Client: Which surface of the target, the yeast single-strand telomeric DNA-binding protein GBP2, does this 85-residue minibinder cover?

Target sequence: GSHIDETAAKFTEGVNPGGDRNCFIYCSNLPFSTARSDLFDLFGPIGKINNAELKPQENGQPTGVAVVEYENLVDADFCIQKLNNYNYGGCSLQISYARRD

Starting binder: PPLEDPAEARRLVREASRALRRIAREAPEPEQLVIELMREDLQELGRAVAERGGLDAEQMRDARHYARRFHERLEEVREERRRRQ

This is the structural model for those sequences.
Amino acid sequence: GSHIDETAAKFTEGVNPGGDRNCFIYCSNLPFSTARSDLFDLFGPIGKINNAELKPQENGQPTGVAVVEYENLVDADFCIQKLNNYNYGGCSLQISYARRD
Amino acid sequence: PPLEDPAEARRLVREASRALRRIAREAPEPEQLVIELMREDLQELGRAVAERGGLDAEQMRDARHYARRFHERLEEVREERRRRQ
């Protein structure tokens, strides 16, 4: 088994929470059962998504982390305003602007 | 904080609510959790308009966002369905 989802890995690699205002959203504390399609169902009503990916598993365990890129900056603002600390699947989501180290 | 234009506040809440109800009928079932969150938020805005006659600046910003976004989302949902058919 050497197939890693390169698209997800590249999109999420080096991305951290607590960035300055921008179109990329960092979300953590997602239920470990979350699929990529769930990201679109959760974040899509907030605004149009250019891409969304789950950070790949680490040591065989889901990270509970996703990065979402909105098309419009104001939608990223609204996402944080409305979904940060939202109880989703029994977990309190932690959402902020993403930053790339 | 001062209440903004009561007629516009009422219009935005009504438009957003109408669009959201259509989305709820037409959108895939997995989207329904976030739709319920937004419905609750709109209900609170509607109560504010009914009880206070308007919305403050922050509430007005939310109402404008919902009115714009829900119209856009409804069109996206309909386009997605047409492409799958």

Consultant: It covers two helices, an adjoining loop and the edge of a strand. The target's Leu42, Pro45, Ile46, Phe78 and Tyr86 offer nonpolar surface, bordered by its charged Asp41, Asp75 and Lys82. All structures and outcomes here are computed, and none is measured.

Client: The starting binder is the first template, and all mutations are in the binder. What about leucine in place of Glu31, tryptophan in place of Arg61 and glutamate in place of Tyr66?

Consultant: Glu31 lies against target Asp41 and Pro45, Arg61 has no steady contact, and Tyr66 rests on target Phe78. Predicted binding is much weaker, with no reliable pose. Trading an aromatic ring for a charge beside that phenylalanine may contribute.

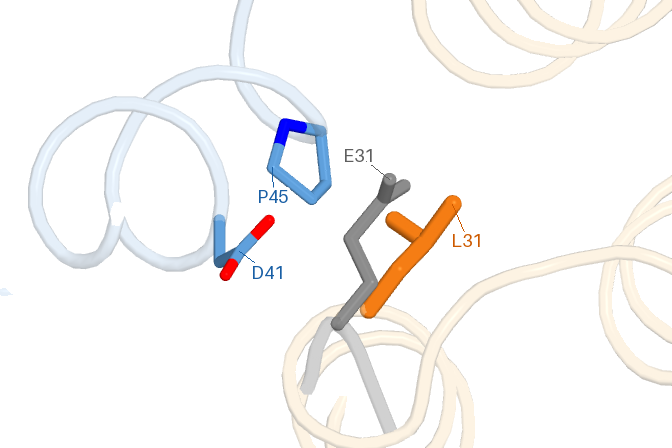
Leucine in place of Glu31, overlaid on the template's pose near target Asp41 and Pro45, with the old side chain gray, the new orange and target residues blue. These views use one predicted model apiece and draw its polar contacts as dashes; the text follows the consensus of the predictions, so the two can differ.

Client: And valine in place of Glu31, glutamate in place of His65 and tryptophan in place of Arg69?

Consultant: Glu31 is the loop residue near target Asp41. In helix 3, His65 hydrogen-bonds to target Ile46 and Asp75, and Arg69 to the backbone of target Gly44 and Pro45. Predicted affinity is far lower, and placement is uncertain. Glutamate might repel Asp75, while tryptophan probably cannot reproduce arginine's bonds.

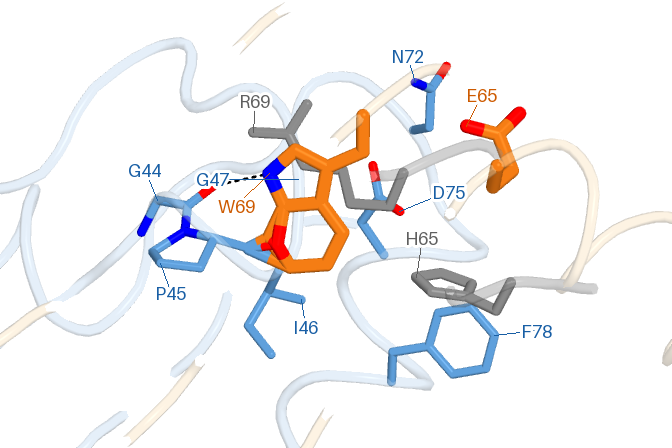
Tryptophan in place of Arg69 and glutamate in place of His65, with target Gly44, Pro45, Ile46 and Asp75.

Client: Histidine in place of Pro30, histidine in place of Asp62 and glutamine in place of Arg69?

Consultant: Pro30 touches target Asp41, Asp62 engages target Phe78, Gln81 and Lys82, and Arg69 holds the target backbone. This variant is greatly inferior by the score. No dependable pose emerges, perhaps because helix 3 gives up polar anchors.

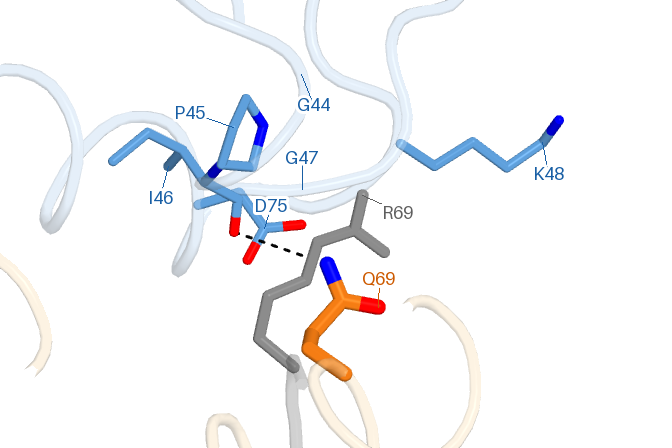
Glutamine in place of Arg69, with target Gly44, Pro45, Ile46 and Gly47.

Client: What about aspartate in place of Glu31, tyrosine in place of Leu33 and serine in place of Asp41?

Consultant: Glu31 meets target Asp41 and Pro45, Leu33 grazes target Tyr86, and the binder's own Asp41 forms a salt bridge with target Lys82. Predicted binding is much weaker. Asp31 and Tyr33 both reach target Tyr88, but the Lys82 bridge disappears, as does binder Arg68's bridge to target Asp75. Those losses may outweigh the gains.

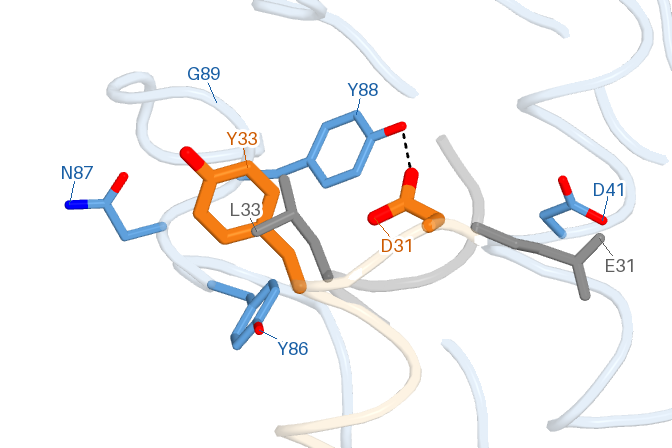
Aspartate in place of Glu31 and tyrosine in place of Leu33, with the old binder overlaid on the new pose, near target Asp41, Tyr86 and Tyr88.

Client: Isoleucine in place of Val34, with valine in place of Arg69?

Consultant: Val34, in helix 2, sits against target Leu42 and Pro45, and Arg69 bonds to the target backbone. Predicted affinity is far lower. Ile34 adds target Tyr86 to its contacts, but Val69 retains only target Ile46. Its side chain cannot hydrogen-bond, the likelier cause.

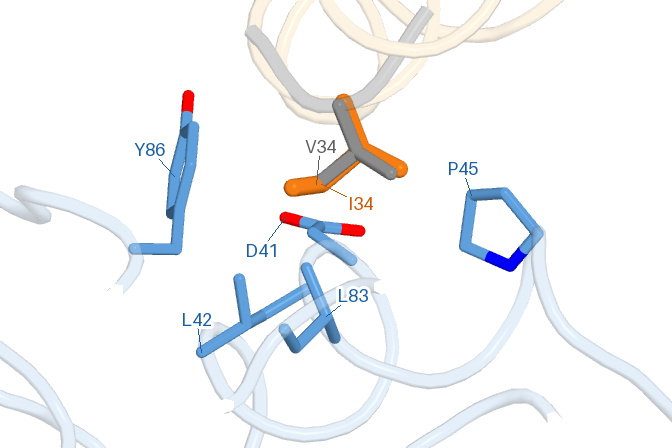
Isoleucine in place of Val34, with target Leu42, Pro45 and Tyr86.

Client: Glutamate in place of Asp41, leucine in place of Phe70 and alanine in place of Arg73?

Consultant: Binder Asp41 pairs with target Lys82, while Phe70 and Arg73 only brush target Pro45 and Gly44, respectively. The variant is far inferior by the score, without a trustworthy pose. Glutamate preserves the charge, so the contacts offer no clear explanation.

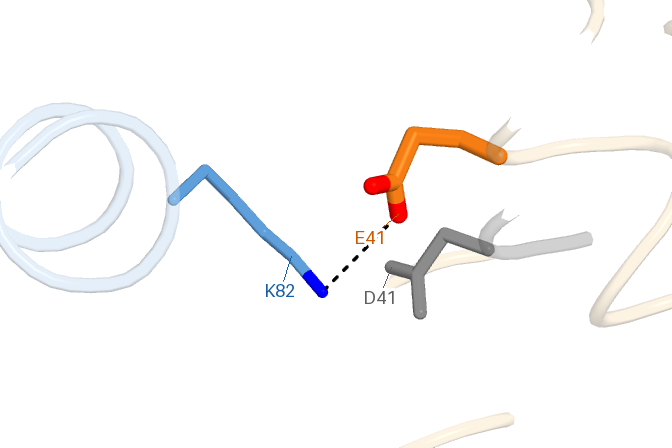
Glutamate in place of binder Asp41, with target Lys82.

Client: Valine in place of Ala19 and methionine in place of Leu37?

Consultant: Ala19, in helix 1, has no steady target contact, and Leu37 leans on target Tyr86. Predicted affinity is higher, so this becomes the template. Val19 stays out of contact and Met37 still meets Tyr86. Flexible methionine may fit the ring better, though the contacts do not establish why the pair helps.

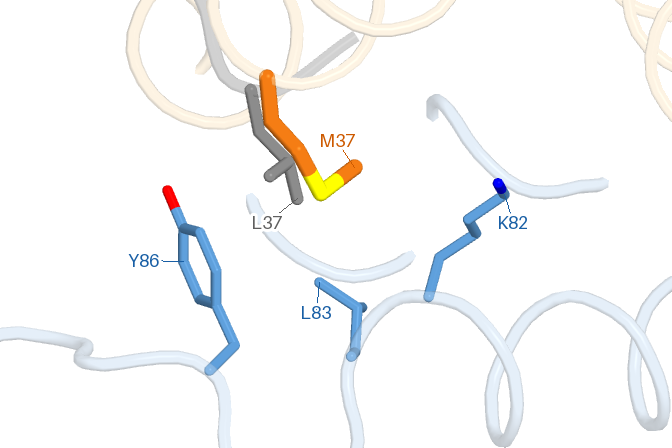
Methionine in place of Leu37, with target Lys82, Leu83 and Tyr86.

Client: Tyrosine in place of Pro30 and threonine in place of Asp62?

Consultant: Pro30 touches target Asp41, and Asp62 bonds to target Gln81 and Lys82. Predicted binding is much weaker. Tyr30 keeps its contact, but Thr62 retains only target Phe78. A short, neutral side chain cannot form the salt bridge, which plausibly matters.

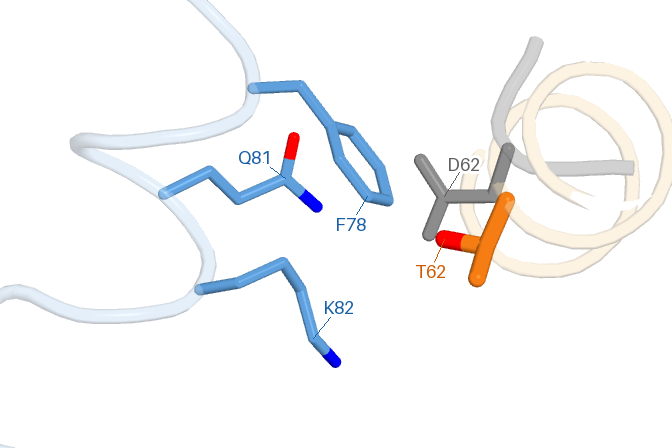
Threonine in place of Asp62, with target Phe78, Gln81 and Lys82.

Client: Isoleucine in place of Met37 and methionine in place of His65?

Consultant: Met37 contacts target Tyr86, while His65 lies against target Val74, Asp75 and Phe78, hydrogen-bonding to Asp75. Predicted affinity is lower. Ile37 still meets Tyr86, but Met65 loses Asp75 altogether. A flexible chain may fill this site less well than a ring.

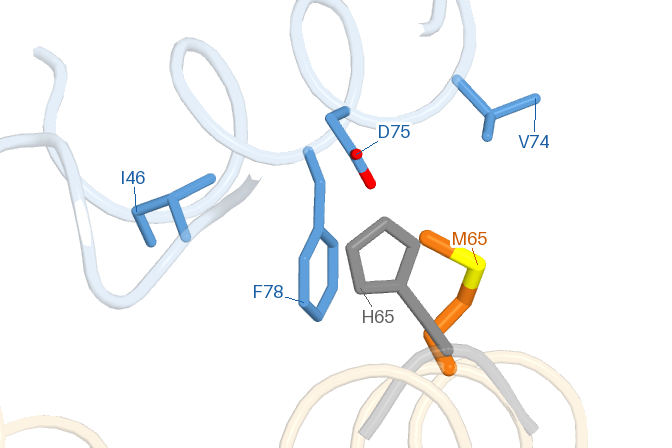
Methionine in place of His65, with target Val74, Asp75 and Phe78.

Client: Tyrosine in place of both Arg68 and Arg69?

Consultant: Arg68 pairs with target Asp75, and Arg69 bonds to the backbone of target Gly44 and Pro45. The result is far inferior by the score, and the pose is unresolved. Tyrosine lacks arginine's positive charge and multiple hydrogen-bond donors, probably a poor exchange here.

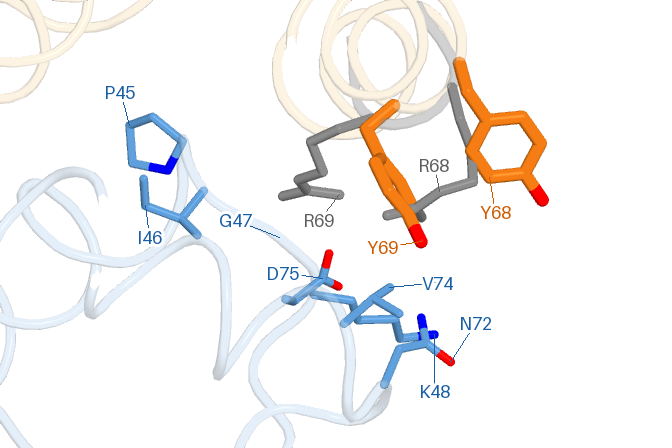
Tyrosine in place of Arg68 and Arg69, with target Pro45, Ile46 and Asp75.

Client: Phenylalanine in place of Tyr66, lysine in place of Arg73 and phenylalanine in place of Glu76?

Consultant: Tyr66 rests on target Phe78, Arg73 skims target Gly44 and Pro45, and Glu76 just reaches target Lys48. Predicted binding is much weaker, with no reliable placement. The contacts do not explain so large a drop.

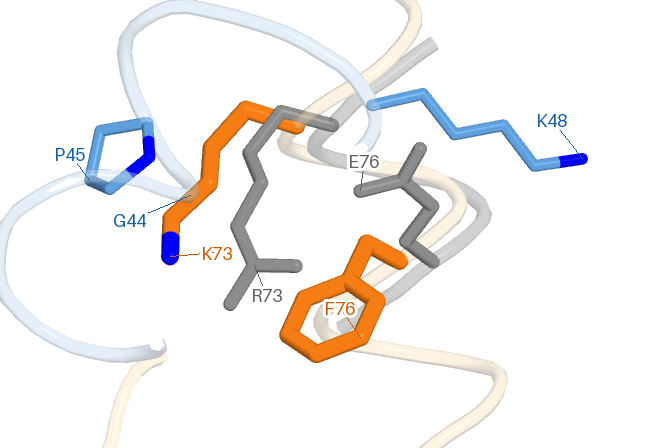
Lysine in place of Arg73 and phenylalanine in place of Glu76, overlaid on the template's pose near target Gly44, Pro45 and Lys48.

Client: Tryptophan in place of Met37, lysine in place of Tyr66 and leucine in place of Arg69?

Consultant: These contact target Tyr86, Phe78 and the Gly44 to Gly47 stretch, respectively. Predicted affinity is far lower, and no pose is convincing. Added bulk, a lost ring and lost hydrogen-bond donors could each contribute.

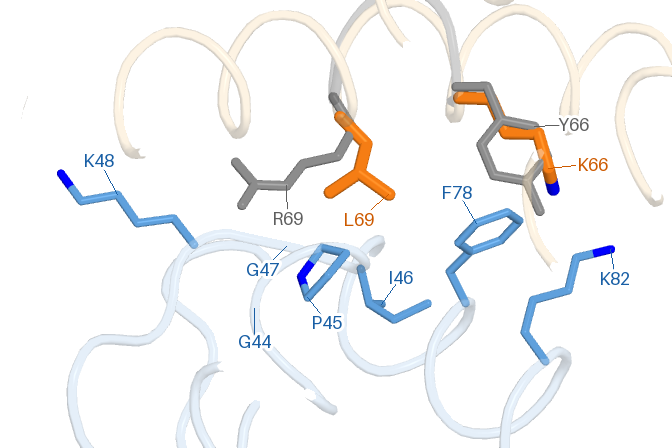
Leucine in place of Arg69 and lysine in place of Tyr66, overlaid on the template's pose near target Pro45, Ile46 and Phe78.

Client: Leucine in place of Arg69, now with glutamine in place of Glu76?

Consultant: Arg69 bonds to the target backbone, whereas Glu76 scarcely meets target Lys48. Predicted binding is much weaker. Leu69 touches only target Ile46, and Gln76 has no steady partner. This echoes valine at 69, suggesting that nonpolar contact cannot replace those bonds.

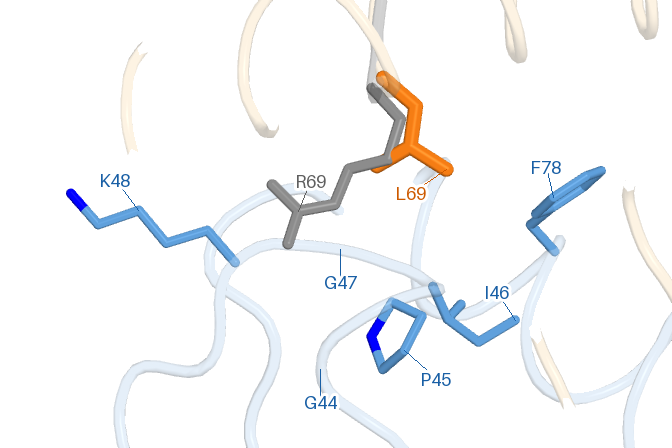
Leucine in place of Arg69, with target Gly44, Pro45 and Ile46.

Client: Phenylalanine in place of both Pro30 and Glu31, with arginine in place of Met38?

Consultant: Pro30 touches target Asp41, while Glu31 and Met38 touch target Pro45. The variant is inferior by the score. Phe30 reaches Pro45, Phe31 has no steady contact, and Arg38 bonds to target Lys82's backbone, close to its positive charge. That repulsion may hurt, as may binder Val34 leaving target Leu42 and Pro45.

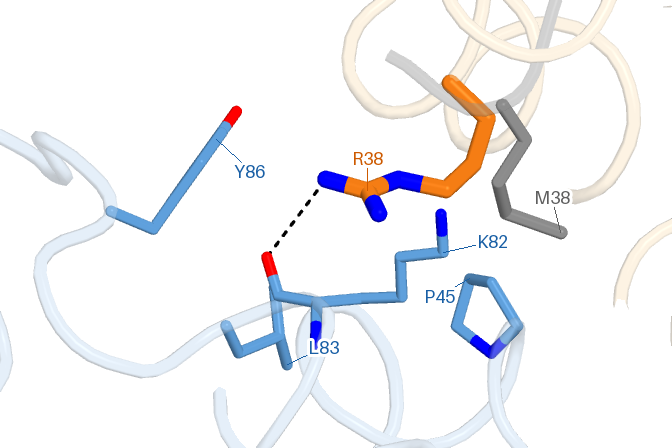
Arginine in place of Met38, with target Pro45 and Lys82.

Client: Threonine in place of Gln32, glutamine in place of Leu33 and arginine in place of Glu58?

Consultant: Gln32 has no steady contact, Leu33 grazes target Tyr86, and Glu58 grazes target Gln81. Predicted binding is stronger, making this the template. Thr32 meets target Asp41, Gln33 hydrogen-bonds to target Tyr86 and Asn87's backbone, and Arg58 remains marginal. Binder Glu31 also leaves the like charge of target Asp41. Both the new bonds and reduced repulsion could help.

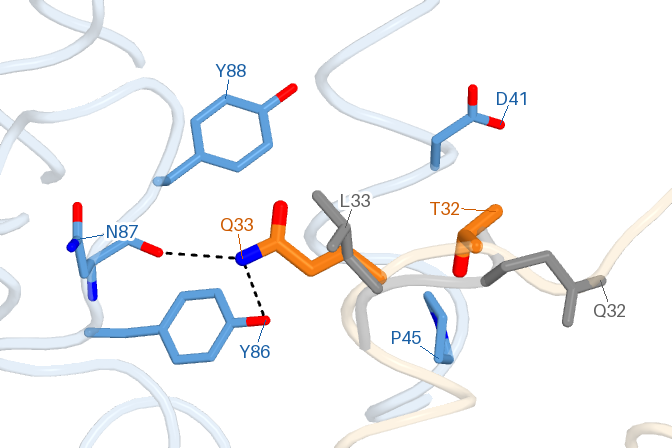
Glutamine in place of Leu33 and threonine in place of Gln32, with target Asp41, Tyr86 and Asn87.

Client: Serine in place of Asp41 and valine in place of Arg68?

Consultant: These binder residues form salt bridges with target Lys82 and Asp75, respectively. Predicted affinity is far lower, with no dependable pose. Neither replacement is charged, so losing the bridges is a likely cause.

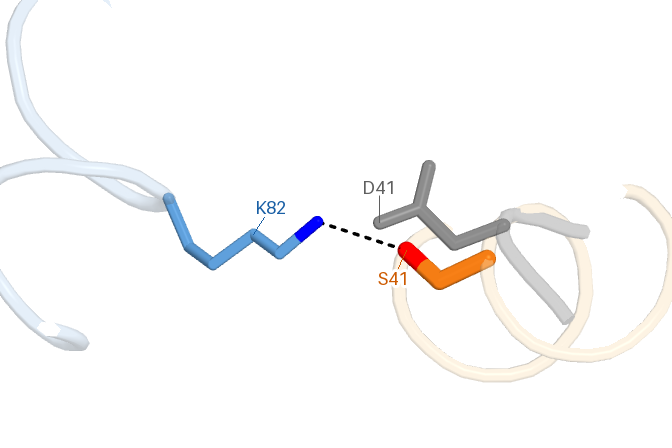
Serine in place of binder Asp41, with target Lys82.

Client: Aspartate in place of Ile35 and phenylalanine in place of His65?

Consultant: Ile35 touches target Pro45, and His65 contacts target Phe78 and hydrogen-bonds to target Asp75 and Ile46's backbone. The variant is superior by the score and becomes the template. Asp35 keeps Pro45, while Phe65 lies against Ile46, Asp75 and Phe78 without hydrogen bonds. Binder Thr32 and Arg69 gain bonds to the target backbone. The larger ring may fit better, though neither mutation is isolated.

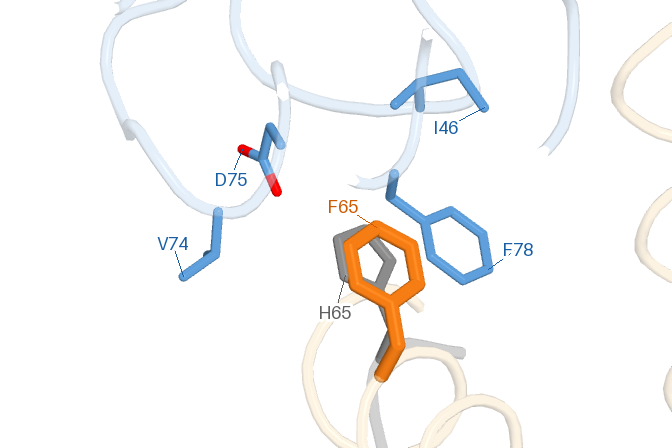
Phenylalanine in place of His65, with target Ile46, Asp75 and Phe78.

Client: Which design is best overall?

Consultant: This last template, with a confidently modelled interface and much stronger predicted binding than the start. It carries Val19, Thr32, Gln33, Asp35, Met37, Arg58 and Phe65.

Final binder: PPLEDPAEARRLVREASRVLRRIAREAPEPETQVDEMMREDLQELGRAVAERGGLDARQMRDARFYARRFHERLEEVREERRRRQ

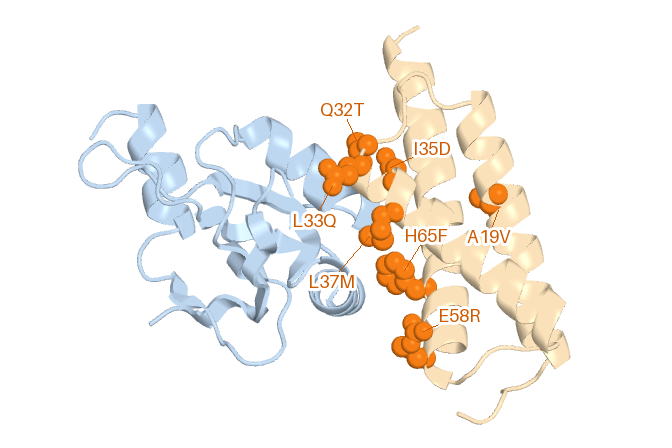
The final complex, with the target pale blue, the binder pale orange and side chains that differ from the start as orange spheres.

Client: What does this target want from a binder?

Consultant: The predictions favor binder Arg69 against the backbone of target Gly44 to Ile46, Arg68 opposite target Asp75, and aspartates at binder 41 and 62 opposite target Lys82. They favor aromatic Phe65 and Tyr66 over target Phe78, and nonpolar Val34 and Met38 over target Pro45. At the edge, polar Thr32 and Gln33 suit target Asp41, Tyr86 and Asn87.

They disfavor replacing those arginines or aspartates, and putting a charge at binder 38, 65 or 66. Mutations always come in groups here, so each preference is an inference, best supported for Arg69, where every variant that replaces it has much lower predicted affinity.